Substitutions in a nanobody directed at an anticodon-binding domain

The nanobody covers a largely basic helical surface, with an adjoining loop and strand, on the anticodon-binding domain-containing protein of Dehalococcoidia bacterium SG8_51_3. None of these binders has been made or assayed; all structures and binding effects are computed.

Target sequence: MIHRAIFGSLERFLGILIEHFGGAFPVWLAPTQVTIVPIADRHNDYAFEVAETLMDSNIRVSVDDRGERMNAKIRLAQMQKIPYVLVLGDRELDAKTASVRQLGGEDLGVLGLQKIVKLISNSSD

Starting binder sequence: QVQLQESGGGLVQAGGSLRLSCAASGSISSLDSVGWYRQAPGKQRELVAVIYSRGANYADSVKGRFTISRDNAKNTVYLQMDSLRPEDTAVYYCNALSGYGGGDDYWGQGTQVTVSS

Folding the sequences together gives this model.
Amino acid sequence: MIHRAIFGSLERFLGILIEHFGGAFPVWLAPTQVTIVPIADRHNDYAFEVAETLMDSNIRVSVDDRGERMNAKIRLAQMQKIPYVLVLGDRELDAKTASVRQLGGEDLGVLGLQKIVKLISNSSD
Amino acid sequence: QVQLQESGGGLVQAGGSLRLSCAASGSISSLDSVGWYRQAPGKQRELVAVIYSRGANYADSVKGRFTISRDNAKNTVYLQMDSLRPEDTAVYYCNALSGYGGGDDYWGQGTQVTVSS
């Protein structure tokens, strides 16, 4: 007979990790690793395309398509301690890239999607 | 184009207060948002407070103790830090975002805050 509550509680395990890391998880442990921020509604389709590409690479991603200002979305992701923010505007849509910002405020510049996948996957190792 | 200069850091006893200032060389009204980050030794830099044209937001660790404010006439953003704890010891950085996420991102040089127990 196996007592599964002791070994199966993902929520308890995450609570211990949150307390240990103060909410700033290593990338591989973060519940959401990437938030995608489309600048305008016309970028939403590309944002979901990028999200699908990242999910296919086992990256946990969310899309912030709320009607808020882009910089407010960036600041919110920083407050939530999400490891990476991808900002998508016309330049990024046209070039199939993303403007990448790291937790702590560092701007990593504009990167291609394959490079972003590699960046996030290496941080997860 | 925009230069940020922090001031007001120093040594303070636990339970005390400090006011940090971030003076901008250009019009602060051209800046989308101004935030305060801090970095303790060996820790990742974290956003603790941000002010927008309307409203402010705070990290949970400082809510109720820190207050961010703006004086447009002086081109200055303030961080009032009350009920300081030793865990607040860090270098505090002012950061401004000017418009789009692909646009300019400005940082000050930082000011040391040390809270003694």
């Amino acid at each position: 007979m196996i007592h599964r509550a002791i070994f199966g509680s993902l929520e308890r395990f995450l609570g211990i990790l949150i307390e240990h890391f103060g909410g700033a998880f290593p990338v591989w442990l973060a519940p959401t690793q990437v938030t995608i921020v489309p600048i305008a509604d016309r970028h939403n389709d590309y944002a979901f395309e990028v999200a699908e590409t990242l999910m296919d690479s086992n990256i946990r991603v969310s899309v912030d398509d709320r009607g808020e200002r882009m910089n407010a979305k960036i600041r919110l992701a920083q407050m939530q301690k999400i490891p990476y923010v991808l900002v998508l505007g016309d330049r990024e849509l046209d070039a199939k890239t993303a403007s990448v910002r790291q937790l702590g405020g560092e701007d990593l510049g504009v990167l291609g999607l394959q490079k972003i996948v590699k960046l996030i996957s290496n941080s997860s190792d | 184009q925009v230069q940020l200069q922090e001031s007001g850091g120093g040594l303070v006893q636990a339970g005390g207060s400090l006011r940090l200032s971030c003076a901008a060389s250009g019009s602060i009204s051209s800046l989308d948002s101004v935030g305060w980050y801090r970095q303790a030794p060996g820790k990742q830099r974290e956003l603790v407070a941000v002010i927008y044209s309307r409203g402010a937001n705070y990290a949970d660790s400082v809510k109720g103790r820190f207050t961010i404010s703006r004086d447009n006439a002086k081109n200055t953003v303030y961080l009032q830090m009350d009920s300081l704890r030793p865990e607040d010891t860090a270098v505090y950085y002012c950061n401004a975002l000017s418009g789009y996420g692909g646009g300019d991102d400005y940082w000050g040089q930082g000011t040391q805050v040390t809270v003694s127990s």

Numbering runs sequentially along each chain, not by an antibody scheme. In the starting model, target Arg75 hydrogen-bonds with binder Ser33, Tyr37 and Asn95 and lies against binder Leu47, Val50, Tyr52 and Leu97. Each candidate carries binder substitutions and is compared with the parent sequence, the best design up to that point.

1. Asn95Tyr and Leu97Asp alter CDR3, where Asn95 hydrogen-bonds to target Arg75 and Leu97 rests against target Asn71 and Arg75. Once they are introduced, the nanobody is predicted to become a much weaker binder. No reliable binding pose emerges. The bulky tyrosine may crowd the arginine, while aspartate removes a nonpolar surface beside it.

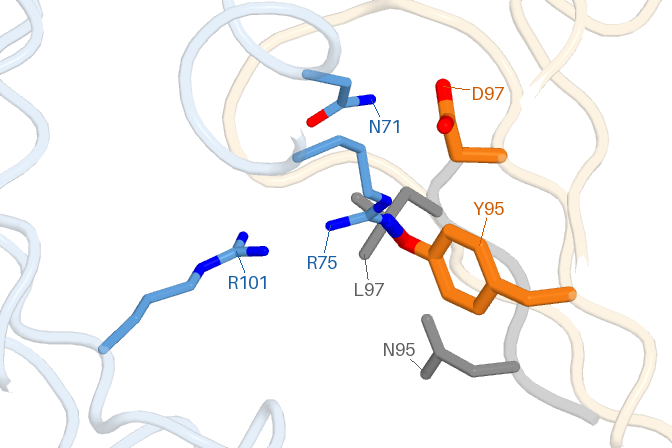
Asn95Tyr and Leu97Asp, with old side chains gray, new ones orange, and target Asn71, Arg75 and Arg101 blue. The close-ups each come from a single predicted structure, whose polar contacts are dashed; only those that persist from model to model count as bonds in the text.

2. Gly35Arg, Leu97Lys and Gly101Ser replace the same leucine and glycines that graze target Arg75 and Met70, respectively. Compared with the parent sequence, they are predicted to reduce affinity sharply. The binder cannot be placed with confidence, possibly because the added positive charges repel target Arg75.

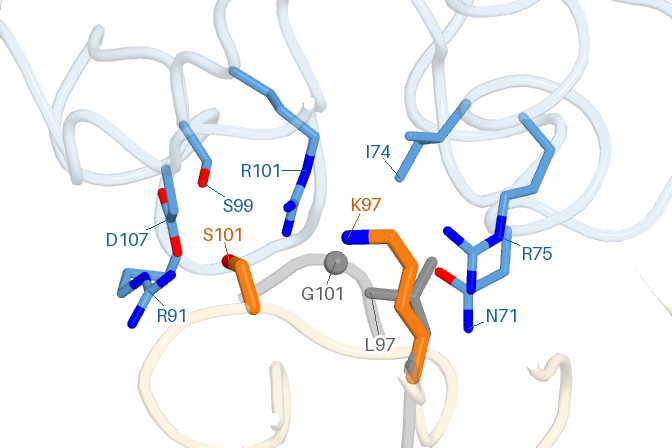
Leu97Lys and Gly101Ser overlaid on the parent pose, near target Asn71, Arg75 and Arg101.

3. Tyr52Arg, Tyr58Ser and Gly101Asn remove a CDR2 ring lying against target Ala72 and Arg75, and alter marginal contacts with target Met79 and Met70. Probably, they leave the nanobody binding far less tightly. No dependable complex is obtained; arginine at position 52 may be poorly suited to so basic a helix.

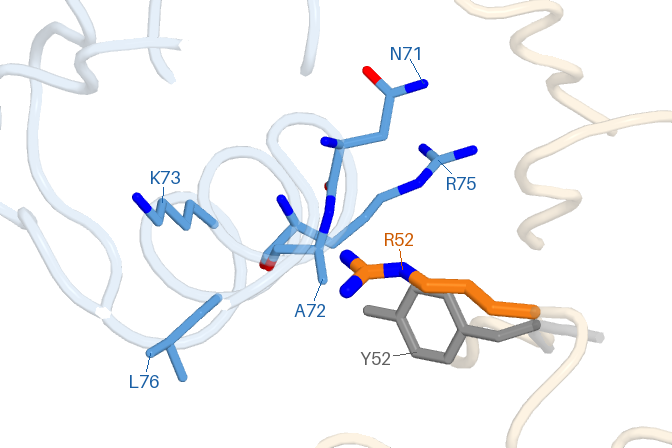
Tyr52Arg overlaid on the parent pose, near target Ala72, Lys73 and Arg75.

4. Ser33Pro and Leu97Pro replace the CDR1 serine that hydrogen-bonds to target Arg75 and the leucine flanking that arginine. Built from the parent sequence, this candidate is predicted to be much the weaker binder. Its placement is unresolved. Proline lacks both a hydroxyl and a backbone amide hydrogen, and could distort either loop.

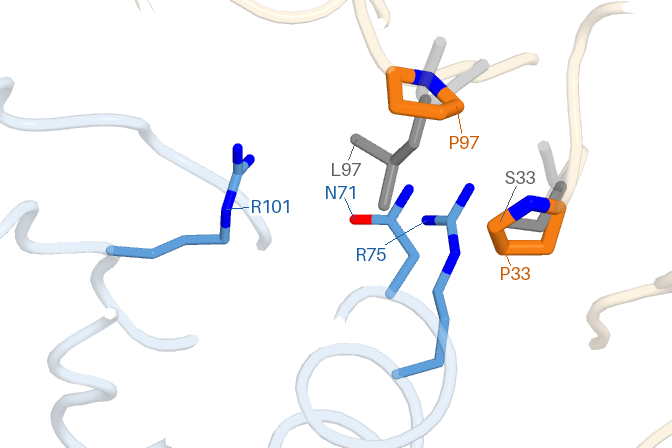
Ser33Pro and Leu97Pro overlaid on the parent pose, near target Asn71 and Arg75.

5. Ser33Pro, Tyr58Pro and Gly99Asn affect, respectively, hydrogen bonding to target Arg75, a slight contact with target Met79 and a backbone hydrogen bond to target Asn71. Following these substitutions, the nanobody is expected to bind far more weakly. The model settles on no clear pose, perhaps because adding prolines and removing a glycine restricts the backbone.

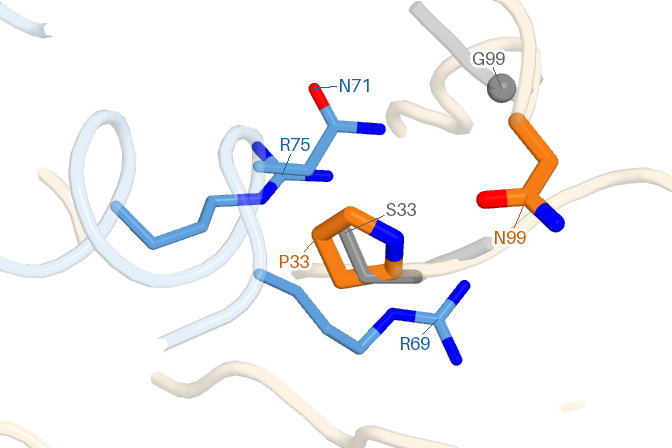
Ser33Pro and Gly99Asn overlaid on the parent pose, near target Arg69, Asn71 and Arg75.

6. Ser53His and Arg54Lys lie in CDR2, where Ser53 brushes target Arg69 and Arg54 has no persistent partner. The computed call is better, and this candidate becomes the parent sequence. Neither new side chain holds a steady contact with the target, so the contacts do not explain the gain.

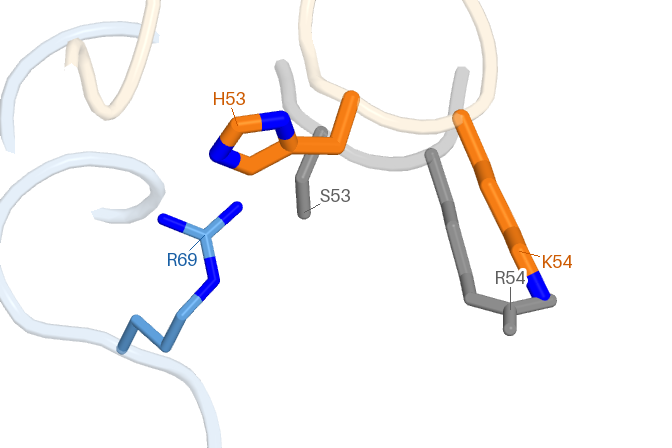
Ser53His and Arg54Lys shown with target Arg69.

7. Ser33Asn and Asn57Tyr change the serine bonded to target Arg75 and a CDR2 residue resting on target Met79. Once they are introduced, the nanobody becomes a weaker binder in the prediction. It adopts a different pose: Asn33 meets target Ser62 and hydrogen-bonds to the backbone of target Val63, while Tyr57 lies against target Glu52 and Met55. The larger side chains may fit the original site poorly.

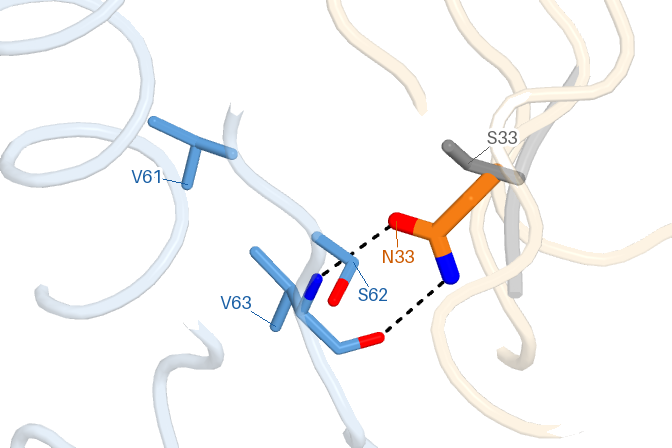
Ser33Asn near target Val61, Ser62 and Val63, with the parent overlaid on the candidate's pose.

8. Asp32Ile and Val50Trp replace a CDR1 aspartate, which forms a salt bridge with target Arg69 and touches target Asn71, and a CDR2 valine against target Arg75. Relative to the parent sequence, they are predicted to reduce affinity greatly. No trustworthy pose results. Isoleucine cannot form the salt bridge, and tryptophan may be too large for the valine's space.

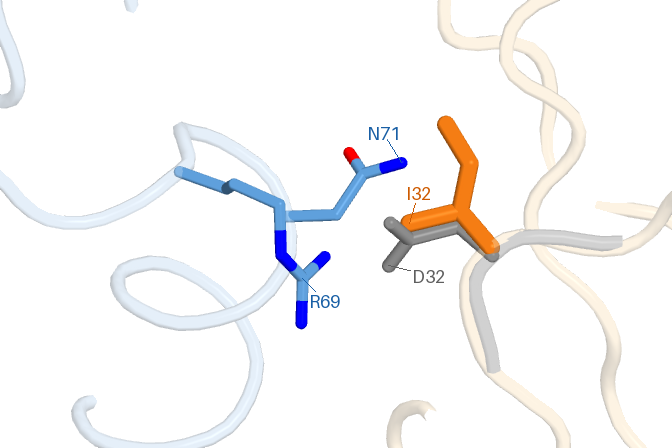
Asp32Ile overlaid on the parent pose, near target Arg69 and Asn71.

9. Gly35Pro and Tyr58Asp alter residues that only skim target Arg75 and Met79, respectively. They probably leave the nanobody binding less tightly. The pose shifts, with Pro35 grazing target Met55 and Asp58 finding no stable partner. Proline may disturb the backbone that supports the original binding face.

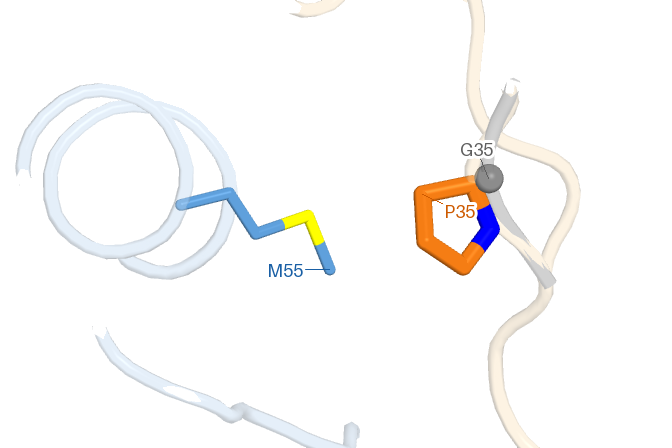
Gly35Pro near target Met55, with the parent overlaid on the candidate's pose.

10. Asp32Asn, Gly35Asn and Gly102Asp neutralize the salt-bridge partner of target Arg69 and add side chains at glycines lightly touching target Arg75 and Met70. Built from the parent sequence, this candidate is modelled as by far the weaker binder. It has no well-defined pose. Lost charge pairing or crowding at position 35 could contribute.

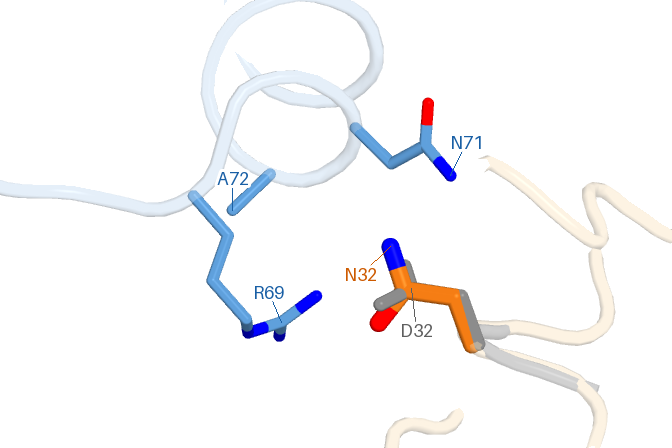
Asp32Asn overlaid on the parent pose, near target Arg69, Asn71 and Ala72.

11. Ser33Gln and Tyr52His change the hydrogen-bonding serine and the aromatic ring beside target Arg75. Following these substitutions, predicted binding is much weaker. New contacts cannot be assigned reliably. Glutamine may be too long for position 33, although the histidine could equally be responsible.

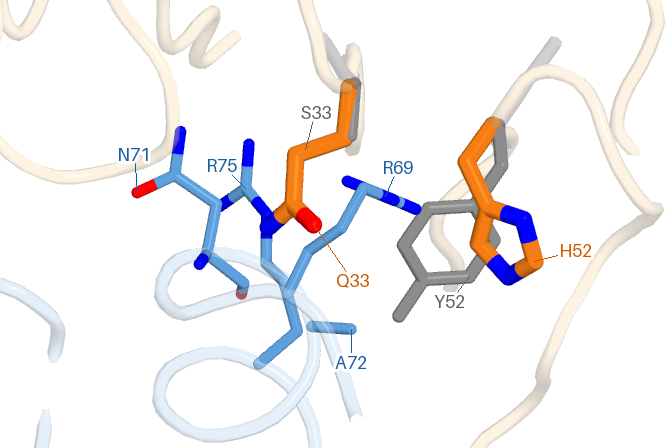
Ser33Gln and Tyr52His overlaid on the parent pose, near target Ala72 and Arg75.

12. Gly35Asp and Tyr100Ser replace residues in marginal contact with target Arg75 and Met70, respectively. The computed call is far worse, and no convincing complex forms. Although an acid might complement the arginine, every replacement of Gly35 accompanies a loss, suggesting little room for a side chain there.

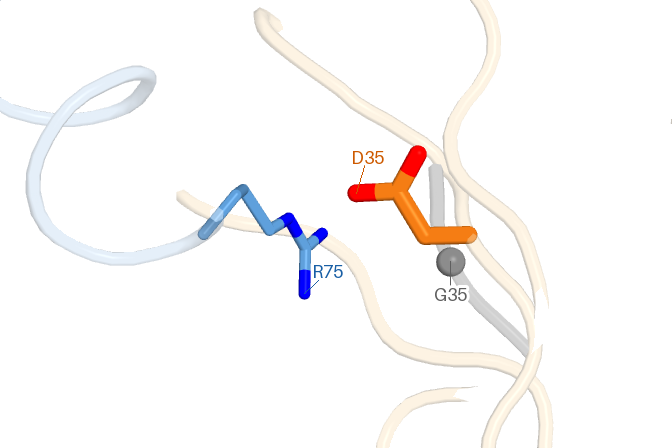
Gly35Asp overlaid on the parent pose, near target Arg75.

13. Tyr52Ile and Leu97Met exchange residues that flank target Arg75 and touch target Ala72 and Asn71, respectively. Once they are introduced, the nanobody is expected to become a much weaker binder. Its position on the target is uncertain. Both replacements are nonpolar, which suggests that hydrophobicity alone is insufficient at one or both sites.

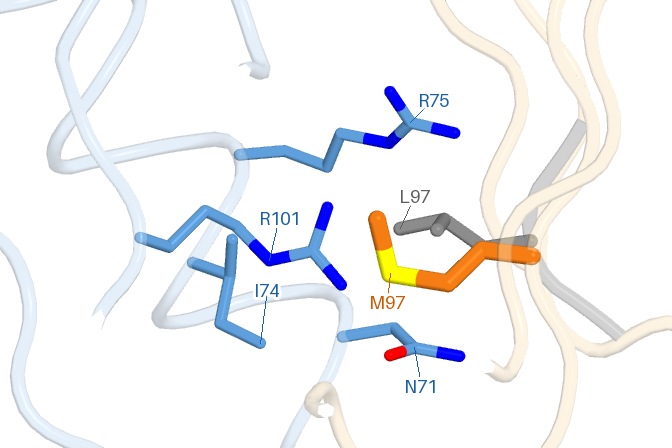
Leu97Met shown with target Asn71, Ile74, Arg75 and Arg101.

14. Tyr58Val and Gly101Trp sit at the periphery, where Tyr58 brushes target Met79 and Gly101 brushes target Ile39 and Met70. Compared with the parent sequence, they are predicted to reduce affinity severely. No pose is well supported, and such faint original contacts do not explain the loss. Tryptophan might obstruct the approach of CDR3.

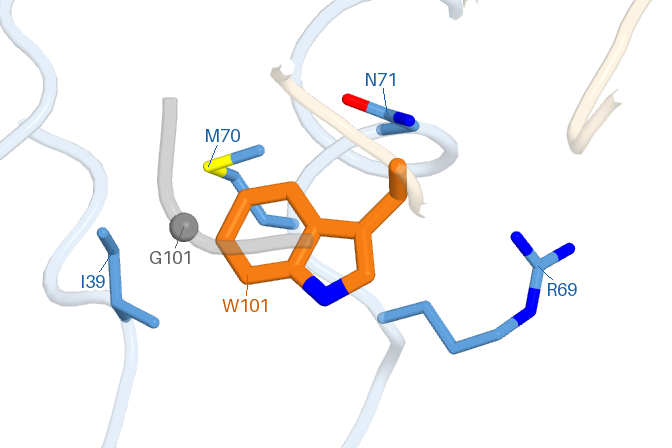
Gly101Trp overlaid on the parent pose, near target Ile39, Arg69 and Met70.

15. Ser33Asp, Tyr52Gln and Asn57Thr replace the serine bonded to target Arg75, the ring against target Ala72 and Arg75, and the asparagine on target Met79. Probably, they leave the nanobody binding more tightly, and all are retained. Asp33 forms a salt bridge with target Arg75, while Gln52 and Thr57 keep their predecessors' packing partners. Nearby, binder His53 now lies against and hydrogen-bonds to target Arg69, and binder Lys54 forms a salt bridge with target Glu68. Binder Asp32 loses its contacts with target Arg69 and Asn71, and binder Gly99 its hydrogen bond to the latter. The new charge pairs plausibly outweigh these losses, but no single substitution can be credited.

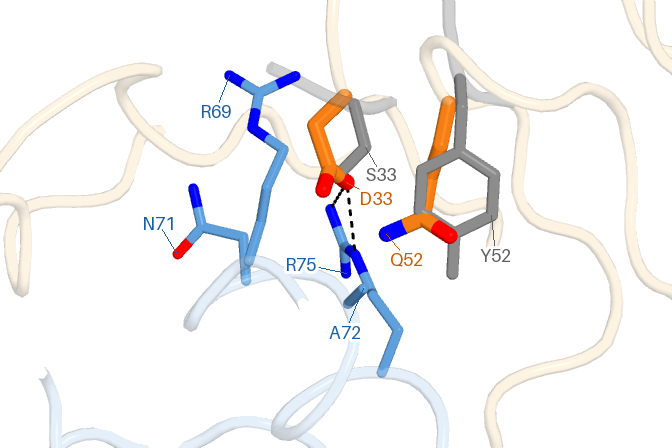
Ser33Asp and Tyr52Gln shown with target Arg69, Asn71, Ala72 and Arg75.

The best design is candidate 15, which combines Ser33Asp, Tyr52Gln and Asn57Thr with the earlier Ser53His and Arg54Lys. It is predicted to bind far better than the starting nanobody, with moderate confidence in the modelled interface.

Final binder sequence: QVQLQESGGGLVQAGGSLRLSCAASGSISSLDDVGWYRQAPGKQRELVAVIQHKGATYADSVKGRFTISRDNAKNTVYLQMDSLRPEDTAVYYCNALSGYGGGDDYWGQGTQVTVSS

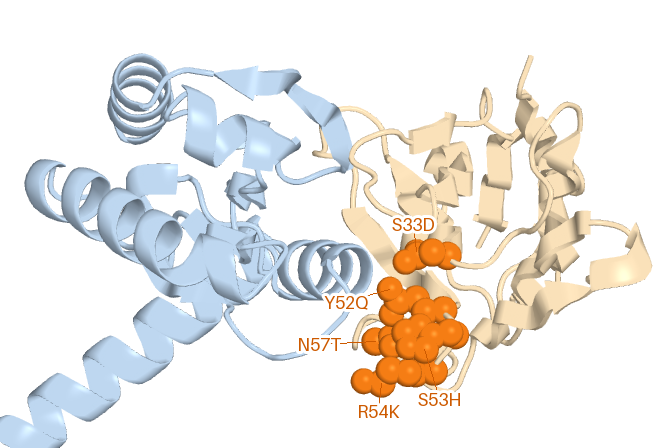
The final complex, with the target pale blue, the binder pale orange and the substituted side chains as orange spheres.

The predictions favor a binder that encloses target Arg75, using a short acidic side chain at position 33, hydrogen bonds from Tyr37 and Asn95, and packing from Leu47, Val50, Gln52 and Leu97. At the rim, they favor polar or charged CDR2 partners for target Glu68 and Arg69, and a compact residue at position 57 against target Met79. The remaining anchors are never varied: binder Gln44 and Arg45 hydrogen-bond to the backbone of target Leu103 and Gly104, binder Trp107 covers target Gly105, and binder Glu46 and Asp105 pair with target Lys81 and Arg101.

Because substitutions always occur in combination, the cautions are inferences. The predictions disfavor added positive charge, bulk or proline around target Arg75, and neutral amides at binder position 33. They also favor keeping binder Asp32, Gly35, Tyr58, Leu97 and the CDR3 glycines, since every candidate that replaces one is computed to bind less well.